Scientist: The target is a surface-adhesin protein E-like domain from Pseudomonadota: MCKWTCVTVLLALLAGGQALAAEWSPLKIDEHTVREVDKASIARIGPTVMFTARHTFADLNEYKVKRHEAKYLQIQYRANCDSRILAQLATAAYDEKMVLISKLQIQSPQDAPITKGSIDELMLNFVCNGGK

The starting binder is a nanobody, numbered sequentially like the target: QVQLQESGGGLVQAGGSLRLSCTYSGQTSGIYALGWFRQAPGKERETVATIRYSDGSTQYADAVKGRFTISRDNAKDTVYLEMNSLKPEDTAVYYCASALNPSGGAGFVNWGQGTQVTVSS

Folding the sequences together gives this model.
């Protein structure tokens, strides 16, 4: 009777096959914005790190796309931890109800050096330190 | 998808003034901010001034505070940099750029070709 072995294999496959939920970690909170990084999105290959950030606007009048008020931006980044540069790959804007307003893929992403004290530095340090 | 064109660079004596202009066009929906950047020979590009699109709030590098003013004319889709009390250290290529989010330099994804500013002693 192979029931006990089959159950063990099925549980291992189900446990190993589940997608990870987003894990938003706040890096900056002020009167205008919240900036978060999704820890589950952090993917590193050598010095290169891919990750997703979210920017939440406190004031709905702060950012409008095609005359729609944006509540959230989700931004995909590529970082290089050795050279300490950051490039934006894509951005998506959402309203208060998480309905997509716009999505843009950056055709020629440009690496930017990190300015000390900027939100870019906070994101880079966080993702280059394994999301800690 | 946003095109940016700088103008107004040139040669000026120390203590002088210069006004740079940048017209922006194309898919201007989604502009979060506009900015002026500069790069001197052998140095990294640095932020000079930024202006938020929605409310016109500004930020300046310490080296230019009180001497430079960024402004925007919405009717003309133009951003300006008024430069006063110019110093030889202000000599650089000046770039206009637009941002899609309130990031630091990485948020600026559209760039002009640059305009040379030379300040002689």
């Amino acid at each position: 009777m192979c029931k006990w072995t089959c159950v063990t294999v099925l549980l291992a496959l189900l446990a190993g096959g589940q997608a990870l939920a987003a894990e938003w970690s706040p890096l900056k909170i002020d009167e205008h914005t919240v900036r978060e990084v999704d820890k589950a999105s952090i993917a590193r290959i050598g010095p290169t790190v891919m990750f997703t950030a979210r920017h939440t606007f406190a004031d709905l009048n702060e950012y409008k796309v095609k005359r729609h008020e944006a509540k959230y931006l989700q931004i995909q980044y590529r970082a290089n931890c050795d050279s300490r540069i950051l490039a934006q790959l894509a951005t998506a804007a959402y309203d208060e109800k998480m309905v997509l307003i716009s999505k843009l893929q950056i055709q020629s992403p440009q690496d930017a050096p990190i300015t000390k004290g900027s939100i870019d530095e906070l994101m880079l340090n966080f993702v280059c330190n394994g999301g800690k | 998808q946003v095109q940016l064109q700088e103008s107004g660079g040139g040669l000026v004596q120390a203590g002088g003034s210069l006004r740079l202009s940048c017209t922006y066009s194309g898919q201007t929906s989604g502009i979060y901010a506009l900015g002026w950047f500069r790069q001197a020979p052998g140095k990294e590009r640095e932020t000079v001034a930024t202006i938020r699109y929605s409310d016109g709030s500004t930020q300046y590098a310490d080296a230019v505070k009180g001497r430079f003013t960024i402004s925007r004319d919405n009717a003309k889709d133009t951003v300006y940099l008024e430069m006063n009390s110019l110093k030889p250290e202000d000599t650089a290529v000046y770039y206009c750029a637009s941002a899609l989010n309130p990031s630091g330099g990485a948020g600026f994804v559209n760039w002009g070709q640059g305009t040379q500013v030379t300040v002689s002693s």

Where does it sit?

Colleague: Against several strands, neighbouring loops and a helix. Every structure and outcome here is computed, not measured.

Scientist: How does the CDR3 mutant S103→V, G104→N stack up against the start?

Colleague: Far behind in predicted binding. Serine hydrogen-bonded to target Y77 and D120, and glycine's backbone to D120. Valine instead packs against R35, H55 and I75, asparagine only grazes the target, and the binder shifts, losing CDR1 hydrogen bonds. The start remains our working design.

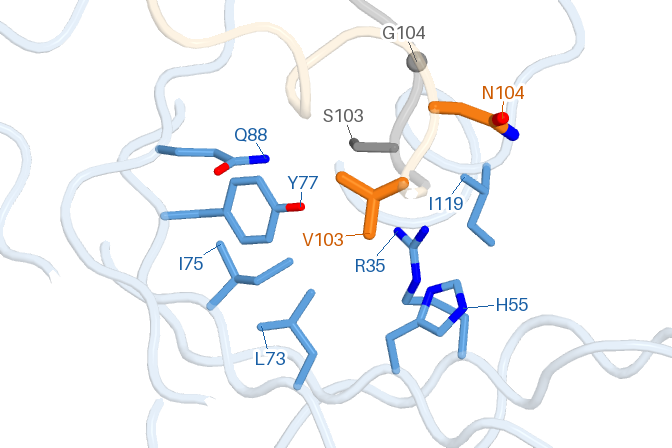
S103→V and G104→N near target R35, H55 and Y77, with old side chains gray, new ones orange and target residues blue. Dashes in these pictures mark polar contacts in a single prediction; some don't hold up in repeat predictions, and the text doesn't count them.

Scientist: Is S54→T in CDR2, with G107→S in CDR3, bad news?

Colleague: Yes, predicted binding suffers. Threonine keeps serine's hydrogen bond to the target's E62 backbone, and position 107 still just brushes Q88. These contacts don't explain the drop.

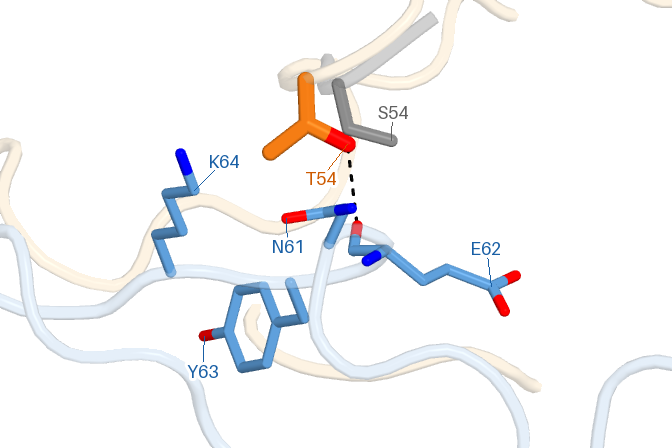
S54→T beside target E62 and Y63.

Scientist: After N101→P and G107→N in CDR3, how well does it bind?

Colleague: Probably far less well, with no reliable placement predicted. Asparagine 101 lay against target I75 and hydrogen-bonded to Q88. Proline cannot make that bond and may distort the loop.

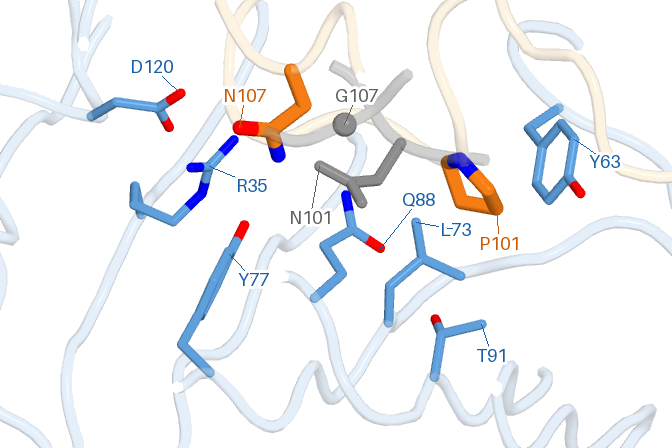
N101→P and G107→N near target Y77 and Q88.

Scientist: Does it bind better with P102→R and G104→R in CDR3?

Colleague: No, the prediction is much worse, without a trustworthy pose. Proline rested on the target's H55 and F57 rings, and glycine's backbone bonded to D120. Long, charged side chains may not fit there.

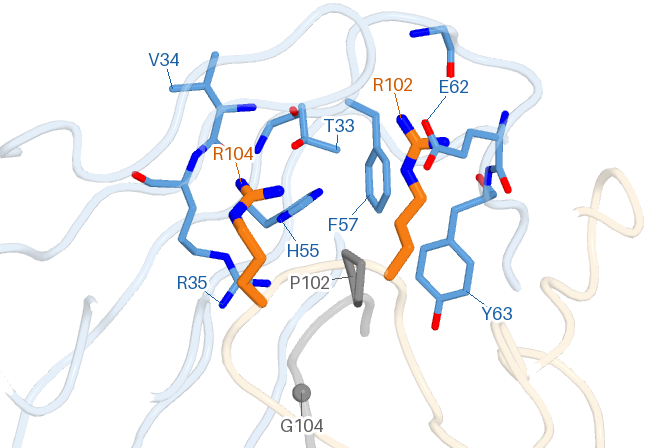
P102→R and G104→R overlaid on the earlier pose, near target R35, H55 and F57.

Scientist: What's expected of S29→I with G30→V in CDR1?

Colleague: Binding is likely severely impaired, and the placement is uncertain. Serine hydrogen-bonded to the target's K66 backbone, and glycine's backbone to Y63. Branched side chains may restrict the shape this loop needs.

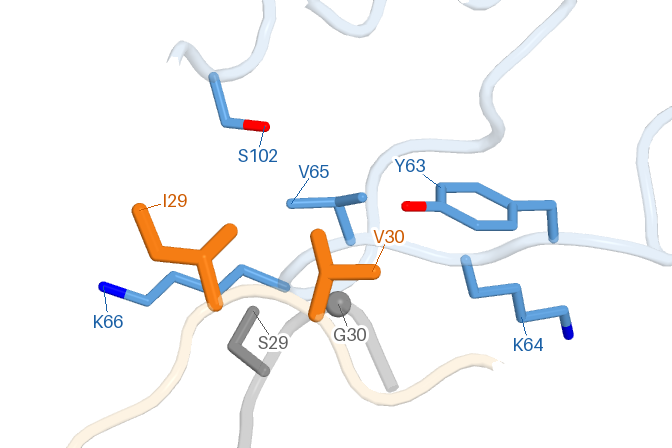
S29→I and G30→V near target Y63, V65 and K66.

Scientist: Would G30→S with L100→N in CDR3 count as affinity-maturing?

Colleague: No, predicted affinity erodes. Position 100 keeps its backbone bond to target Y63, but position 30 loses its own. The binder shifts, giving up hydrogen bonds from its S29, Y32 and S54. Perhaps position 30 needs glycine's flexibility.

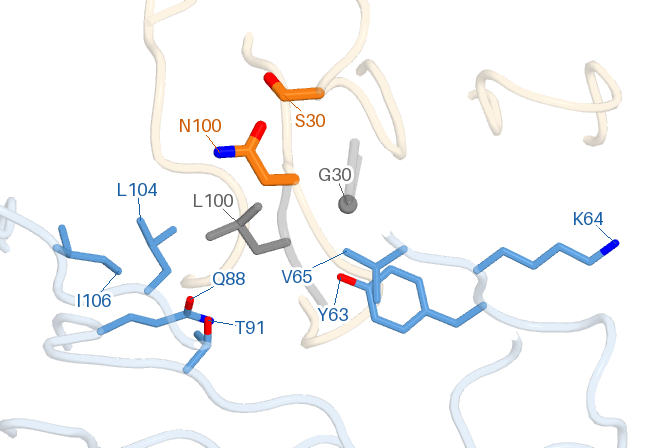
G30→S and L100→N near target Y63 and L104.

Scientist: How does Y32→D in CDR1, with G107→R, compare with the working design?

Colleague: Far behind in the prediction, with no dependable pose. Tyrosine packed against target F57, E62 and Y63 and hydrogen-bonded to E62, whereas glycine hardly met Q88. Aspartate removes the ring and could repel E62.

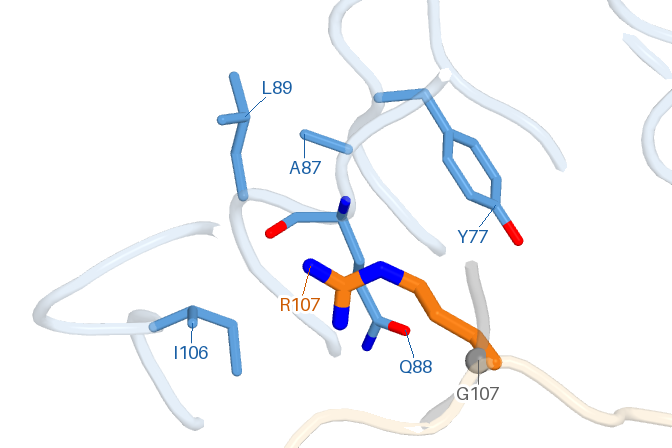
G107→R overlaid on the earlier pose, near target Q88 and I106.

Scientist: Is N101→S with S103→G bad news?

Colleague: No, predicted binding rises, and this becomes the working design. Serine 101 preserves the contact with target I75 and the bond to Q88. Glycine 103 gives up bonds to Y77 and D120, and binder G104 also loses its D120 bond. Smaller residues may let CDR3 settle more comfortably, though the contacts don't show why.

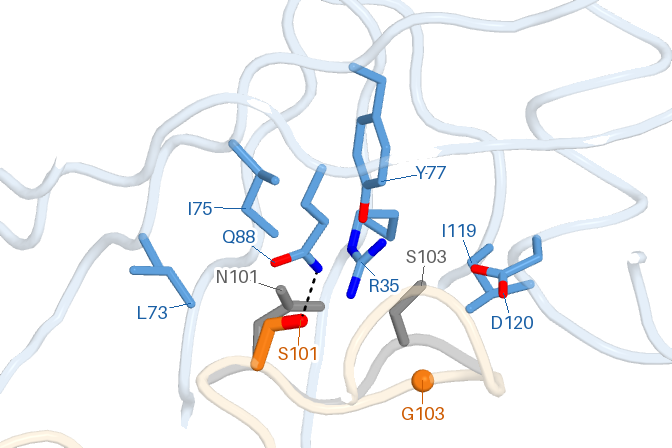
N101→S and S103→G near target I75, Q88 and D120.

Scientist: After G30→V and P102→L, how well does it bind?

Colleague: Probably much less well, and no convincing pose emerges. Glycine's backbone bonded to target Y63, while proline's bonded to R35 and its ring lay on H55 and F57. Leucine is hydrophobic too, but lacks proline's rigidity. Either mutation could be responsible.

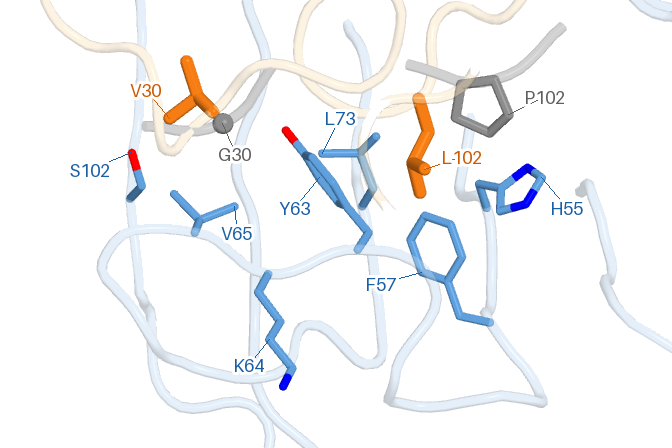
G30→V and P102→L overlaid on the earlier pose, near target H55, F57 and Y63.

Scientist: Does it bind better with S54→N and, in CDR3, V109→I?

Colleague: No, it is predicted to bind far worse. Asparagine keeps the bond to the target's E62 backbone but loses serine's packing there. Isoleucine covers Q88 and I106 as valine did, while binder P102 loses its bond to R35. That hardly explains so large a fall.

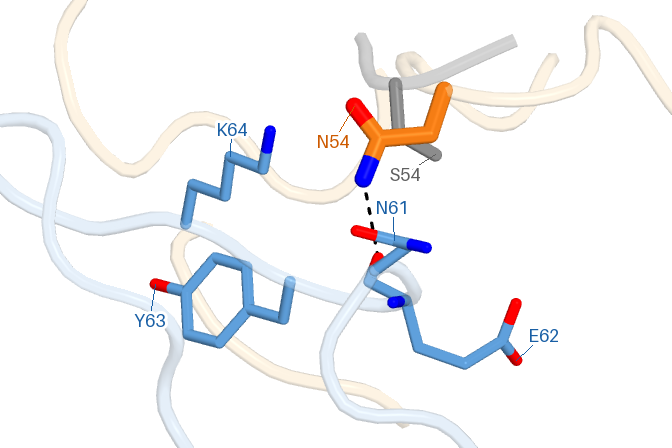
S54→N beside target E62 and Y63.

Scientist: What's the expected outcome of S29→F with G107→R?

Colleague: Binding is likely improved, so both are carried forward. Serine touched only target K66. Phenylalanine bonds to K66 backbone to backbone and nestles among Y63, V65, T91, A93, S102, K103 and L104, plausibly burying hydrophobic surface. Binder G104 regains its D120 bond, while G30 loses its Y63 bond. Arginine merely skims Q88, and its acceptance here points to Y32→D as the earlier problem.

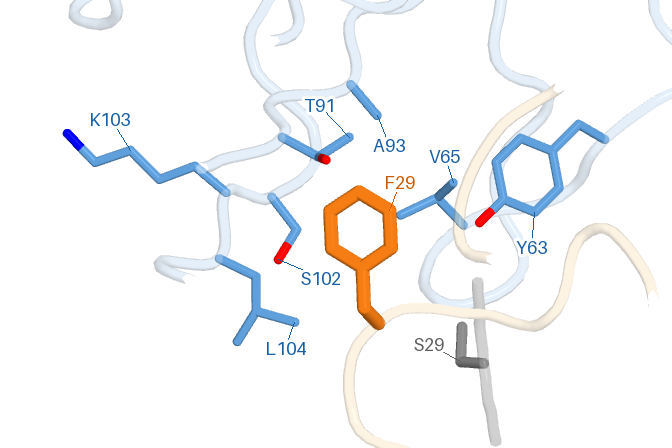
S29→F among target Y63, V65 and L104, with the old binder overlaid on the new pose.

Scientist: Would G103→V with G105→A in CDR3 mature affinity?

Colleague: No, computed affinity falls. Valine packs against target I119, which glycine only grazed, and alanine keeps the backbone bond to D120. But binder P102 and G104 lose their bonds to R35 and D120, suggesting that the added bulk disturbs the loop.

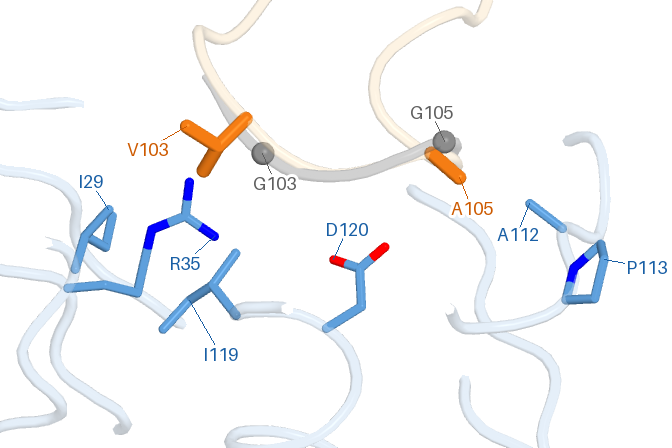
G103→V and G105→A near target R35, I119 and D120.

Scientist: How does L100→V with F108→W in CDR3 stack up?

Colleague: Ahead in predicted binding, making it the working design. Valine keeps the backbone bond to target Y63 and adds hydrophobic packing against L104. Neither aromatic residue at 108 touches the target consistently. Tryptophan might support the loop, so the credit can't be assigned.

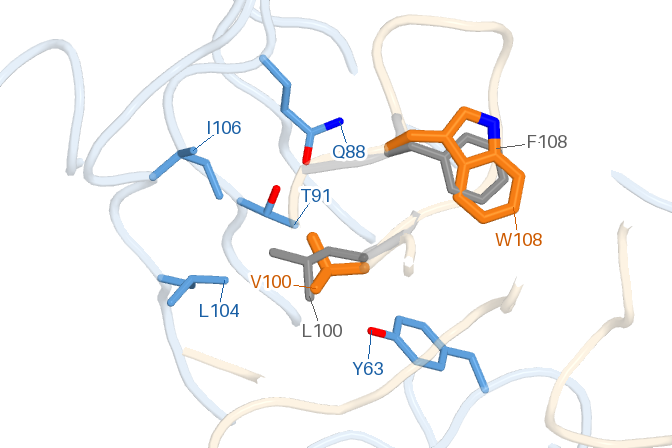
L100→V and F108→W near target Y63 and L104.

Scientist: Is F29→M with A106→Q in CDR3 bad news?

Colleague: Yes, modelled binding suffers badly. Methionine occupies much of phenylalanine's patch but loses target Y63, V65 and the K66 bond. Alanine sat against L86 with its backbone bonded to D120, whereas the larger glutamine only skims the surface. Binder P102 and G105 lose backbone bonds too.

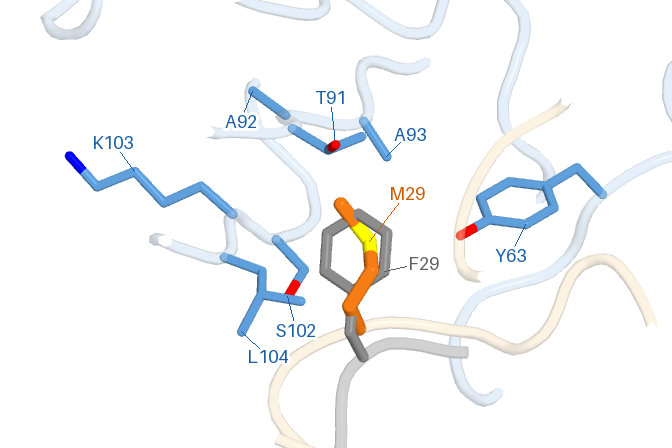
F29→M near target Y63, A93 and L104.

Scientist: After Y32→D and S101→H, how well does it bind?

Colleague: Probably far less well, with no credible placement. Tyrosine's packing and bond to target E62 are again traded for a like charge, and histidine may be too bulky where serine bonded to Q88.

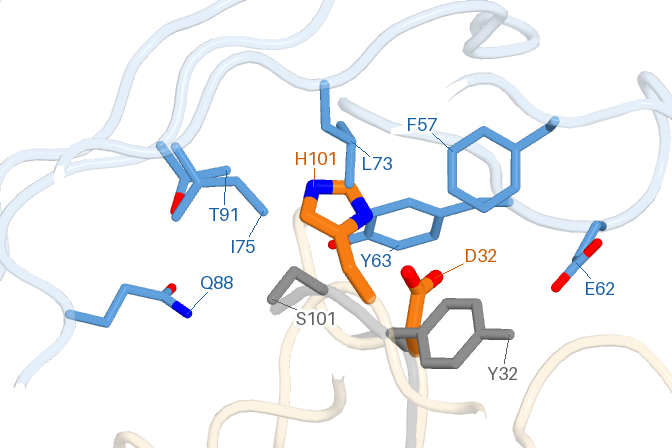
Y32→D and S101→H overlaid on the earlier pose, near target F57, E62 and Q88.

Scientist: Does it bind better with G105→H and V109→Q?

Colleague: No, predicted binding is about the same, so neither is kept. Histidine retains the backbone bond to target D120 and adds a hydrogen bond to T115. Glutamine keeps valine's Q88 and I106 contacts and bonds to Q110's backbone. The new bonds may only repay the cost of displacing water.

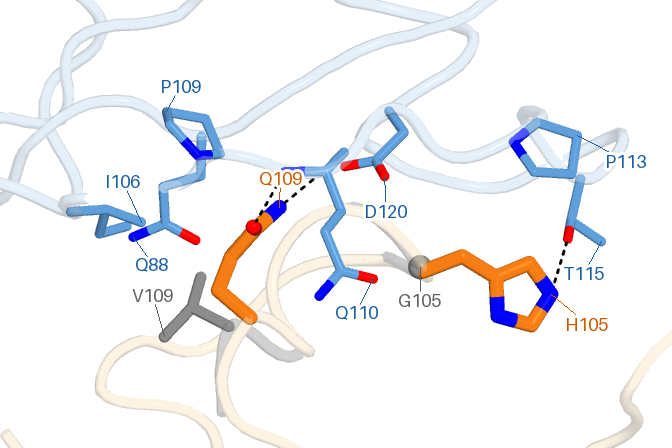
G105→H and V109→Q near target Q110, T115 and D120.

Scientist: Which design is best overall?

Colleague: The one with S29→F, L100→V, N101→S, S103→G, G107→R and F108→W, confidently placed and predicted to bind far better than the start: QVQLQESGGGLVQAGGSLRLSCTYSGQTFGIYALGWFRQAPGKERETVATIRYSDGSTQYADAVKGRFTISRDNAKDTVYLEMNSLKPEDTAVYYCASAVSPGGGARWVNWGQGTQVTVSS

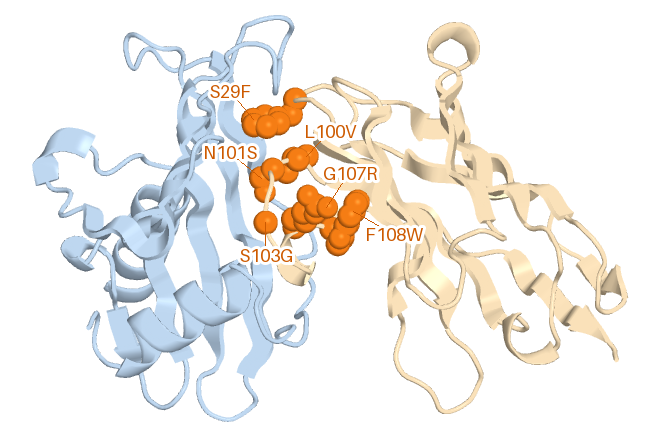
The final complex, target pale blue and binder pale orange, with changed side chains as orange spheres.

Scientist: So what does this target want?

Colleague: The predictions favor aromatic residues in CDR1: F29 in the patch around target Y63, V65 and L104, and Y32 against F57 and E62. Target E62 also takes a salt bridge from binder R52 and a backbone hydrogen bond from S54.

In CDR3 they favor compact residues: V100 against target L104, S101 bonding to Q88, P102 on H55 and F57, glycine at 103, and the backbone of 104 to 106 bonding to D120. Positions 105, 107 and 109 can accept some larger polar residues.

They argue against aspartate at 32, replacing binder G30, S54 or P102, and adding bulk at 101, 103, 104 or 106. Since the mutations came in pairs, these preferences for individual positions remain inferences.